# Redesigning a nanobody against an HTH domain-containing protein

The target is an HTH domain-containing protein from Haliscomenobacter sp.

Target sequence: MKYQETLYRLNTLLDCLQQHKEVCIDELLASLQVPRTTLTRDIERLQSLGHEIEFCRKRRAYILIE

Starting nanobody, numbered sequentially along the chain: QVQLVESGGGLVQAGGSLRLSCAASGATSTLLSMTWFRQAPGKEREFVAAVNLGGGSTTYLPSVKGRFTISRDNAKNTVYLQMSSLKPEDTAVYYCGGMARDPSNPGRLASYWGQGTQVTVSS

Co-folded model of the target and the binder:
Amino acid sequence: MKYQETLYRLNTLLDCLQQHKEVCIDELLASLQVPRTTLTRDIERLQSLGHEIEFCRKRRAYILIE
Amino acid sequence: QVQLVESGGGLVQAGGSLRLSCAASGATSTLLSMTWFRQAPGKEREFVAAVNLGGGSTTYLPSVKGRFTISRDNAKNTVYLQMSSLKPEDTAVYYCGGMARDPSNPGRLASYWGQGTQVTVSS
Repeated sequence: MKYQETLYRLNTLLDCLQQHKEVCIDELLASLQVPRTTLTRDIERLQSLGHEIEFCRKRRAYILIE
Repeated sequence: QVQLVESGGGLVQAGGSLRLSCAASGATSTLLSMTWFRQAPGKEREFVAAVNLGGGSTTYLPSVKGRFTISRDNAKNTVYLQMSSLKPEDTAVYYCGGMARDPSNPGRLASYWGQGTQVTVSS
């Protein structure tokens, strides 16, 4: 049950980054209703799977490079 | 599928107050959150405040917390930004953003933006 929710959230997050290339962390937190630590772990998991995701501190946004 | 229109911007003296509105139309039932951003000339776009449209939870940029309040009127599909104790550094174009799920593909999130409204705070 939690595993399936995590996979759904990861796929949603990856698709969003692929569509928009840059997404503000504050929008993601407001929309997904997860703690920041959960979002951070989600991003780390996507990075471990090979996705080049960086964080822009000035814009507070995740950026998908490739 | 969602349109966002900001209003309420203008010129105000430092210490003053202003209320911005963001009216949503179209497929508004798909909206999960609405967010205010701002961008001053020569600067990066900056998050200001967000509200979750389900549970109503809010978040704020630390420099505006206590001075700005985001609120909503679900009956009118409108989100407000009440700005108080305005400072010249609050001068910017304020944008309304919204994040929505695609009803035909619920695993997809889409981001929408308004055209912006100018806020100018004179010293």

The structures and the effects described here all come from computation; no experiment has yet tested any of them.

## N52V

Binding to the target after N52V is predicted to be greatly reduced, so the starting design remains the running best. N52 sits in the binder's CDR2, where its side chain hydrogen-bonds to the backbone of the target's A30 and rests against the target's Q33. With valine there, the model no longer settles on a pose it trusts, so no new contacts can be read. A likely reason is polarity: valine's side chain cannot form a hydrogen bond.

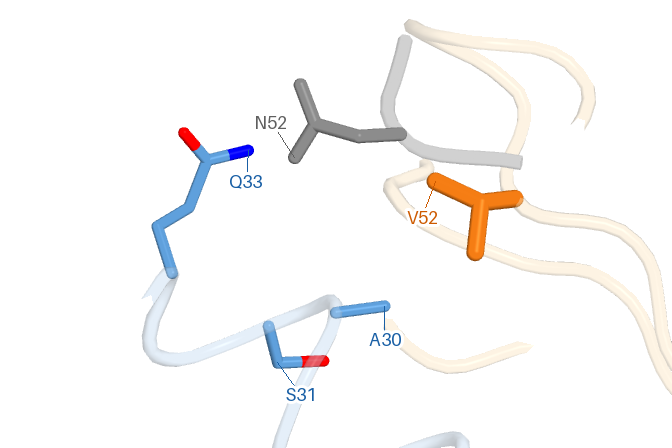
Close-up of N52V, with the old side chain in gray, the new one in orange and the target's A30, S31 and Q33 in blue. Each close-up shows one of several predicted models, with close polar atoms joined by dashes; some don't hold up in repeat predictions, and the text doesn't count them.

## S33T

In comparison to the running best, the binder carrying S33T shows a large predicted loss of affinity for the target, and S33 is kept. This CDR1 serine packs against the target's A30 and S31 and hydrogen-bonds to S31. Threonine keeps the hydroxyl but adds a methyl group, and the modelled complex loses its reliable placement. Since the polar group is still present, the extra bulk may be what this spot resists.

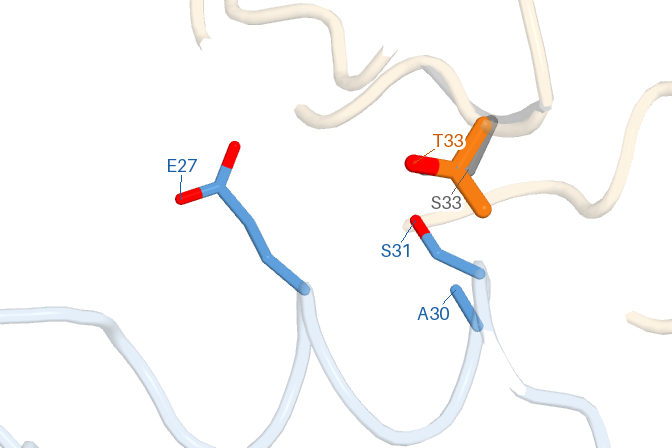
Close-up of S33T, laid onto the earlier design's pose, with the target's E27, A30 and S31.

## L109F

Binding affinity following L109F turns out much lower in the prediction, and the running best does not change. L109, in the binder's CDR3, nestles against the target's T12 and C16. Phenylalanine is also hydrophobic, yet the model finds no dependable arrangement for it. Greasiness alone therefore seems not to be enough; the larger aromatic ring may be a poor fit where leucine sat.

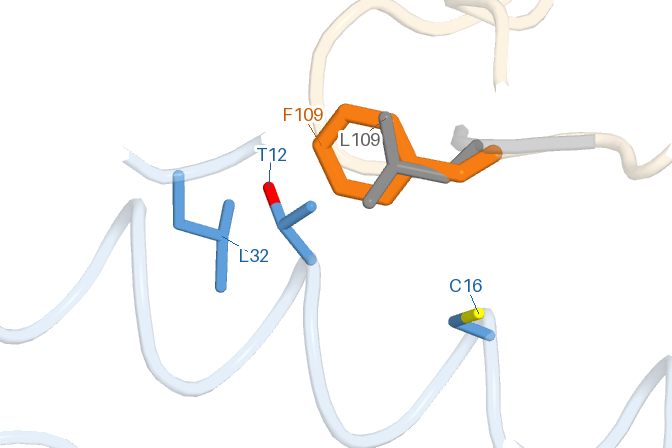
Close-up of L109F, laid onto the earlier design's pose, with the target's T12, C16 and L32.

## N52Y

For N52Y, the model expects binding to fall sharply, so asparagine stays at position 52 of the running best. The contacts at stake are again the side chain's hydrogen bond to the backbone of the target's A30 and its packing on Q33. Tyrosine, unlike valine, can hydrogen-bond, but the predicted pose is again unreliable. Its much greater size is a plausible culprit here.

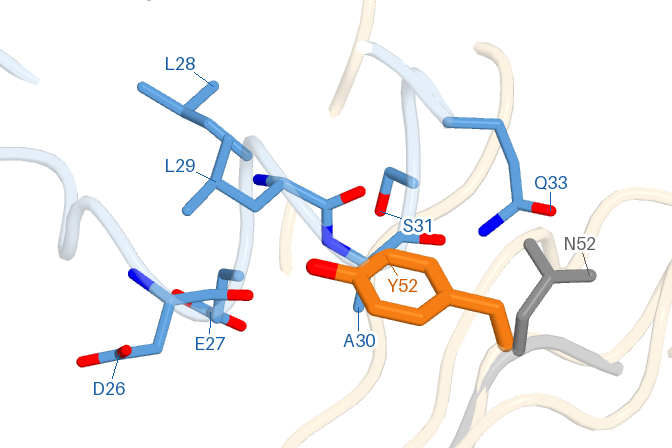
Close-up of N52Y, laid onto the earlier design's pose, with the target's D26, E27, L28, L29, A30, S31 and Q33.

## R101Y and G107F

Carrying R101Y and G107F together, the binder is, in relation to the running best, predicted to be badly impaired in binding. Neither substitution is carried forward. Both positions are in CDR3. R101 makes only slight contact with the target's Y8, T12 and L32, while G107 uses its backbone to hydrogen-bond to Y8 and T12. The mutant has no trustworthy pose. Two bulky aromatic residues arrive at once, which may crowd the loop, but this mutant cannot say which of them matters.

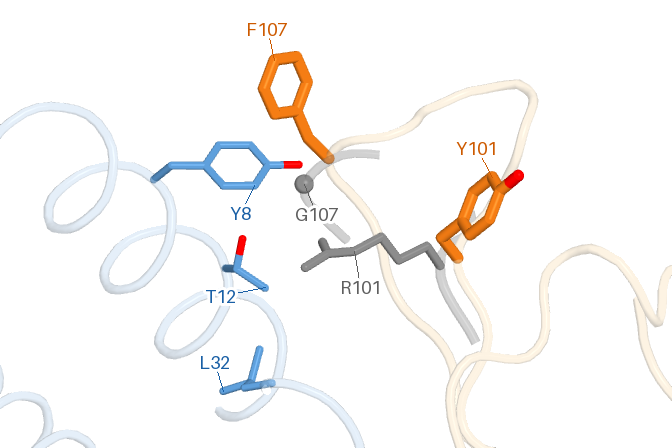
Close-up of R101Y and G107F, laid onto the earlier design's pose, with the target's Y8, T12 and L32.

## L32F

The effect of L32F on binding is predicted to be strongly negative, and the running best keeps its leucine. The binder's L32, in CDR1, packs against the target's S31. Once phenylalanine replaces it, the model cannot place the complex with confidence. The swap preserves hydrophobic character, so the ring's size or shape is the likelier problem.

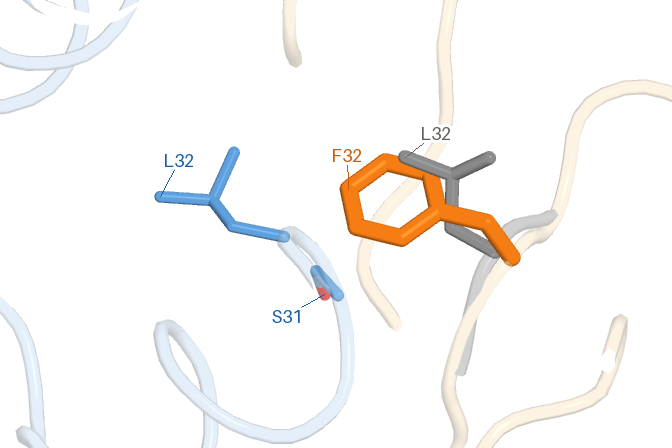
Close-up of L32F, laid onto the earlier design's pose, with the target's S31 and L32.

## N52S

Binding to the target after N52S is predicted to be essentially unchanged, so the running best stays as it was, with N52. Serine still hydrogen-bonds through its side chain to the backbone of the target's A30. It also packs on A30 and hydrogen-bonds to Q33, while the binder's F47 gains packing on the target's C24. A small polar side chain appears able to do asparagine's job, which fits the trouble seen with nonpolar valine and bulky tyrosine.

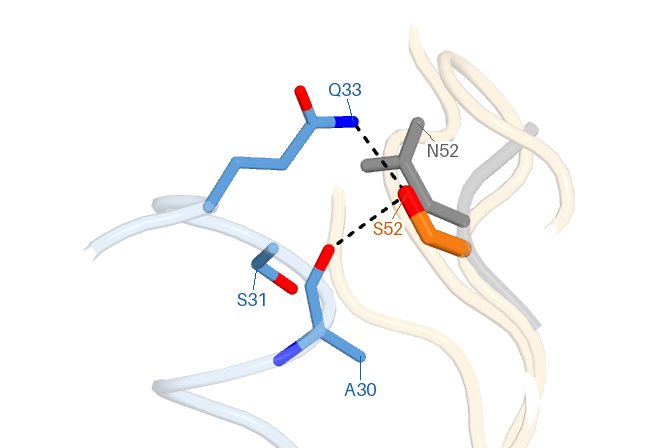
Close-up of N52S, with the target's A30, S31 and Q33.

## A50L

In comparison to the running best, the binder carrying A50L shows a clear predicted loss of affinity for the target. The substitution is dropped. A50 is a CDR2 residue that only grazes the target's A30. Leucine offers more hydrophobic surface, but the model gives no pose firm enough to show where that surface goes. A bigger side chain may simply lack room here.

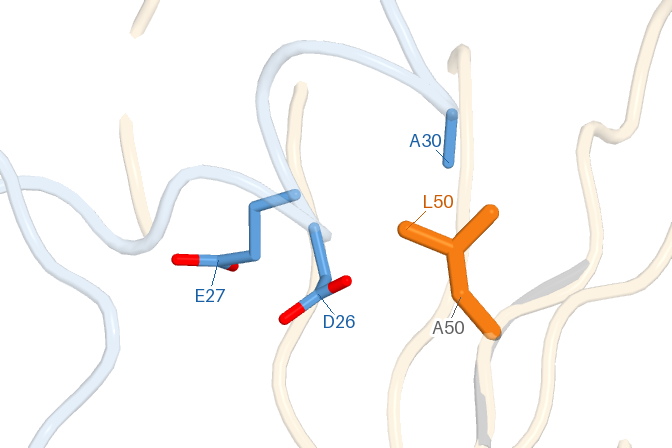
Close-up of A50L, laid onto the earlier design's pose, with the target's D26, E27 and A30.

## L32Y

Binding affinity following L32Y turns out far lower in the prediction, leaving L32 in the running best. The leucine's packing against the target's S31 is replaced by an arrangement the model cannot pin down. As with phenylalanine at this CDR1 position, the newcomer is a large aromatic, and adding a hydroxyl brings no rescue. Leucine's more compact shape seems to suit the site better.

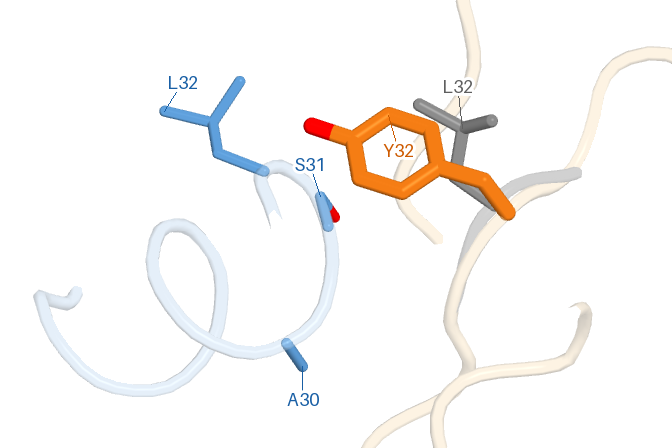
Close-up of L32Y, laid onto the earlier design's pose, with the target's A30, S31 and L32.

## A110N

For A110N, the model expects binding to rise, and this mutant becomes the new running best. Position 110 is in CDR3, where alanine lightly touches the target's H20. Asparagine does little more, brushing Q19 and H20. Around it, the binder's L109 gains a backbone hydrogen bond to H20, while S111 loses its own backbone hydrogen bond and its packing there. That is closer to a trade than a clear gain, so the contacts do not really explain the improvement.

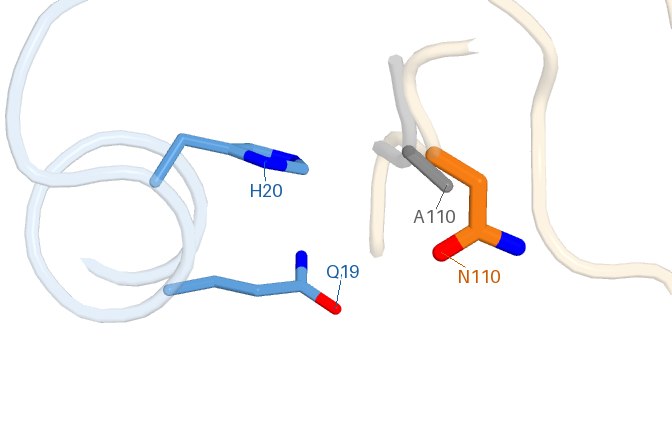
Close-up of A110N, with the target's Q19 and H20.

## G55N

Carrying G55N, the binder is, in relation to the running best, predicted to be clearly impaired in binding, so the A110N design stands. G55, in CDR2, lies only loosely against the target's Q33. Asparagine makes no lasting contact with the target at all, and the binder's S33 loses its packing on the target's S31. The larger polar side chain seems to bring no compensation for that disturbance.

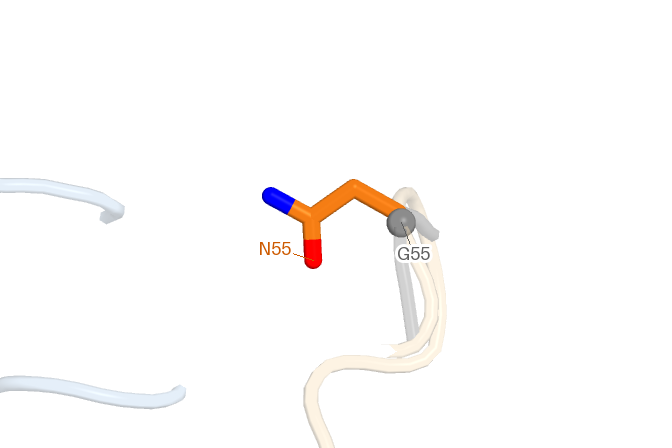
Close-up of G55N, where no target residue is close enough to be drawn.

## S111K

The effect of S111K on binding is predicted to be positive, and the mutant becomes the running best, now with both A110N and S111K. In the A110N design, the CDR3 serine at 111 was only marginally in touch with the target's H20 and E27. Lysine packs on E27 and forms a salt bridge with it. The likely reason is charge: a positive side chain now meets a negative one.

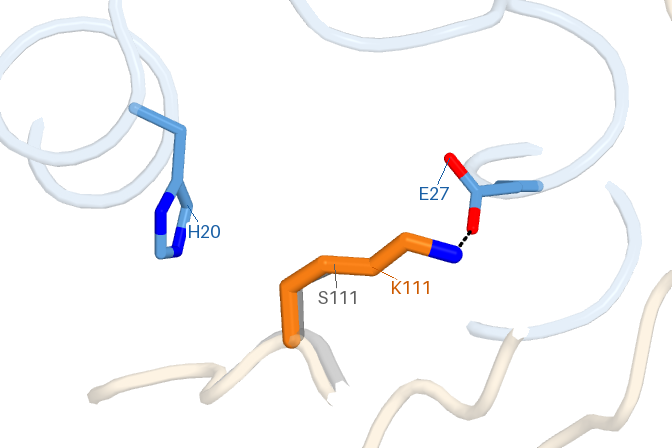
Close-up of S111K, with the target's H20 and E27.

## R101Q and L109I

Binding to the target after R101Q and L109I together is predicted to be clearly reduced, and neither substitution is kept. Both lie in CDR3. Q101 grazes the target's Y8 just as R101 did. I109 still packs on T12 but no longer on C16, though its backbone adds a hydrogen bond to Q19 beside the one to H20. These contacts point in different directions and do not settle the cause, nor can the two substitutions be separated.

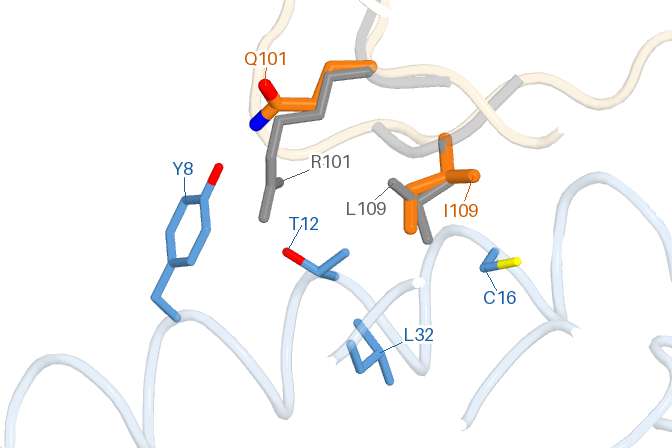
Close-up of R101Q and L109I, with the target's Y8, T12, C16 and L32.

## G107Y

In comparison to the running best, the binder carrying G107Y shows no real change in predicted affinity for the target, and glycine is retained. G107's backbone hydrogen-bonds to the target's Y8 and T12. With tyrosine, the bond to T12 survives and the one to Y8 goes, while the new side chain packs on Y8 and N11. The binder's R108 also packs on the target's D15. Gained packing may roughly offset the lost hydrogen bond.

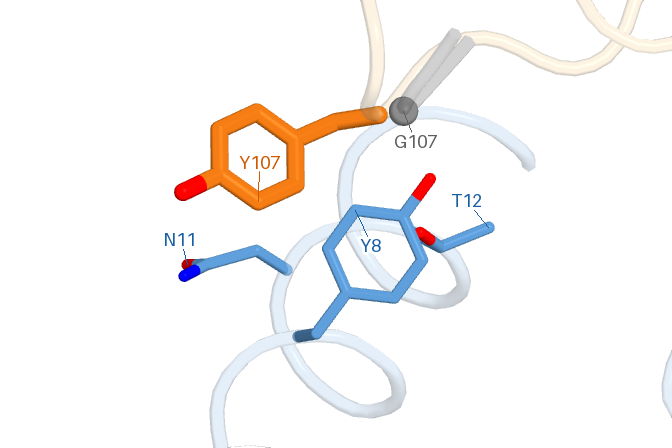
Close-up of G107Y, with the target's Y8, N11 and T12.

## S29D and R101E

Binding affinity following S29D and R101E together turns out higher in the prediction. The pair joins A110N and S111K in the new running best. D29, in CDR1, makes no steady contact with the target, and neither did S29. In CDR3, E101 replaces a glancing touch on Y8 with a salt bridge to the target's K2 and a hydrogen bond to Y3. The binder's L32 also gains packing on Y3, though P106 loses a backbone hydrogen bond to Y8 and L109 its packing on C16. The opposite charges of E101 and K2 offer a plausible reason, but no mutant tests either substitution alone.

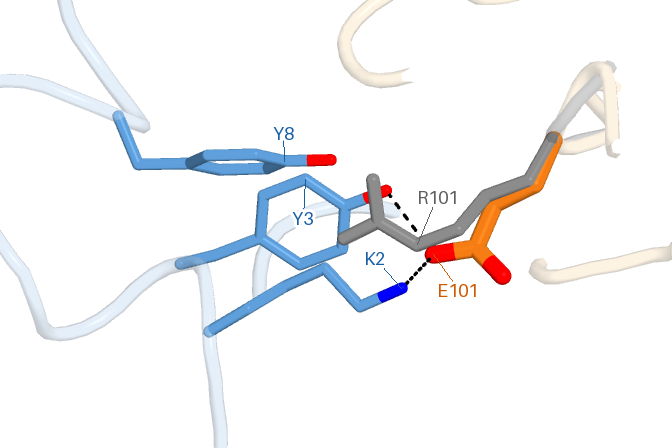
Close-up of R101E, with the target's K2, Y3 and Y8.

## G107W and K111T

For G107W with K111T, the model expects binding to fall steeply, so both positions stay as they were. Tryptophan replaces the glycine whose backbone hydrogen-bonds to the target's Y8 and T12. Threonine removes the lysine that packs on E27 and pairs with its charge. No reliable pose emerges. Losing the charge pair could well hurt, as could tryptophan's bulk, and the double mutant leaves their shares unknown.

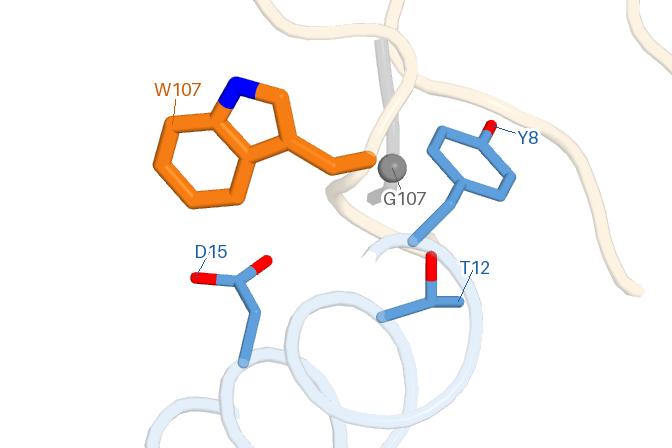
Close-up of G107W, with the target's Y8, T12 and D15.

## T35Y

Carrying T35Y, the binder is, in relation to the running best, predicted to be about unchanged in binding, and T35 stays. This CDR1 threonine packs on the target's E27. Tyrosine does too, and adds a hydrogen bond to E27. Nearby, the binder's K111 gains packing on H20 and a side-chain hydrogen bond to the backbone of E22, but M99 loses its packing on E27. More contacts, then, do not translate into a better prediction, and the list does not show why.

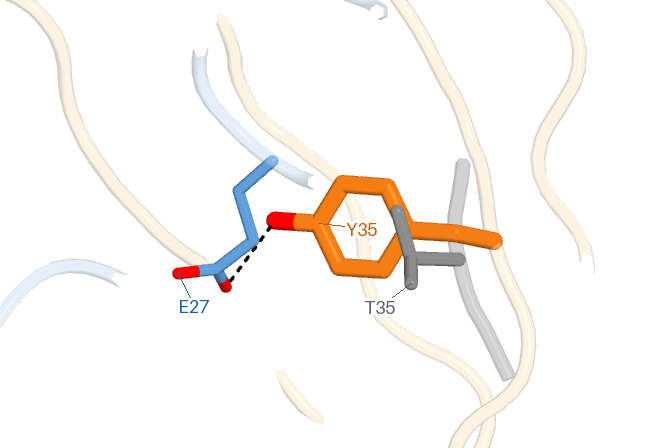
Close-up of T35Y, with the target's E27.

## G107N

The effect of G107N on binding is predicted to be neutral, and the running best keeps G107. Asparagine retains the backbone hydrogen bond to the target's Y8. Its side chain adds another to the backbone of Y8, and the residue also hydrogen-bonds to T12 and packs on Y8, N11 and T12. Elsewhere, the binder's T35 loses its packing on E27. That loss may offset some of the local gain, though the contacts alone cannot prove it.

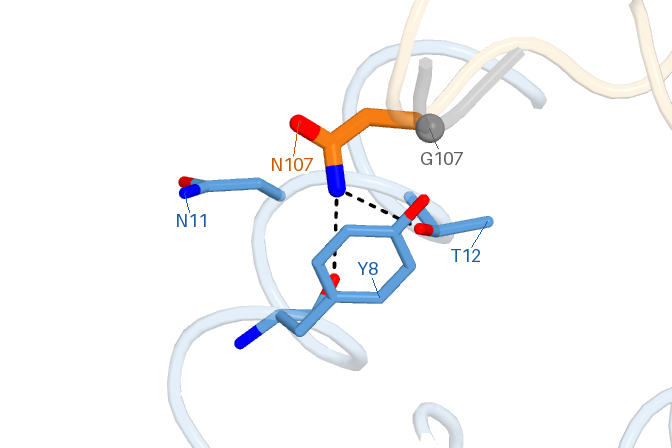
Close-up of G107N, with the target's Y8, N11 and T12.

## G107F

Binding to the target after G107F is predicted to be about the same, so the running best is again left alone. Phenylalanine packs on the target's Y8 and N11 and keeps the backbone hydrogen bond to T12, but not its own to Y8. The binder's P106 picks up a backbone hydrogen bond to Y8 and packs on it, while L109 loses its backbone hydrogen bond to Q19. Gains and losses look roughly balanced. In this background, an aromatic residue at 107 is tolerated on its own.

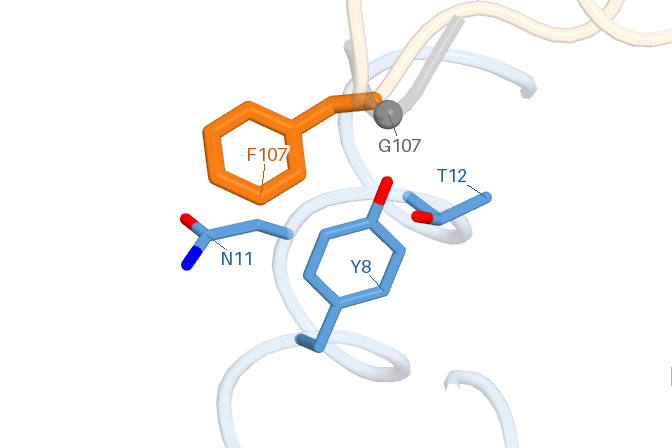
Close-up of G107F, with the target's Y8, N11 and T12.

## The final design

The best design overall carries S29D, R101E, A110N and S111K, and its predicted binding is far stronger than that of the starting nanobody. The model is confident in its interface.

Final nanobody sequence: QVQLVESGGGLVQAGGSLRLSCAASGATDTLLSMTWFRQAPGKEREFVAAVNLGGGSTTYLPSVKGRFTISRDNAKNTVYLQMSSLKPEDTAVYYCGGMAEDPSNPGRLNKYWGQGTQVTVSS

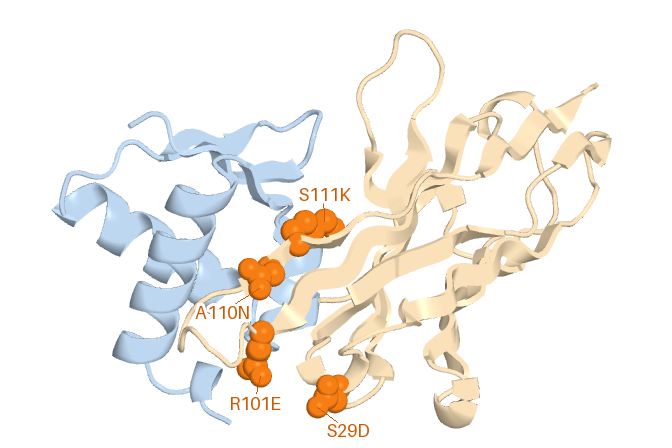
The whole final complex, with the target in pale blue, the binder in pale orange and the side chains that differ from the start shown as orange spheres.

## What this target wants from a binder

The predictions favor matching the target's charges. Its acidic E27 suits a lysine at binder position 111, the clearest single case here. An acidic residue at 101 looks promising opposite K2, although R101E was tried only alongside S29D. Two salt bridges present from the start, the binder's R108 with D15 and E44 with R59, persist in the final design and seem sensible to keep, though neither was tested by substitution.

They also favor a small polar side chain at 52, where asparagine and serine both reach the backbone of A30, while valine and tyrosine fare badly. At 33, serine is preferred to the slightly larger threonine. Leucine is the safest choice at 32, where both aromatics tried are strongly disfavored, and at 109, where phenylalanine does poorly and isoleucine was tried only within a losing pair.

Bulk is best avoided at position 50, and asparagine at 55. Position 107 is more forgiving: tyrosine, asparagine and phenylalanine each leave the prediction about level, so glycine's backbone contacts suffice. Threonine and tyrosine are likewise about equal at 35. Asparagine at 110 is favored for reasons the contacts leave unclear. The wider lesson is that adding contacts is not the same as improving predicted binding; what helps most visibly is a side chain whose size and charge suit its neighbors.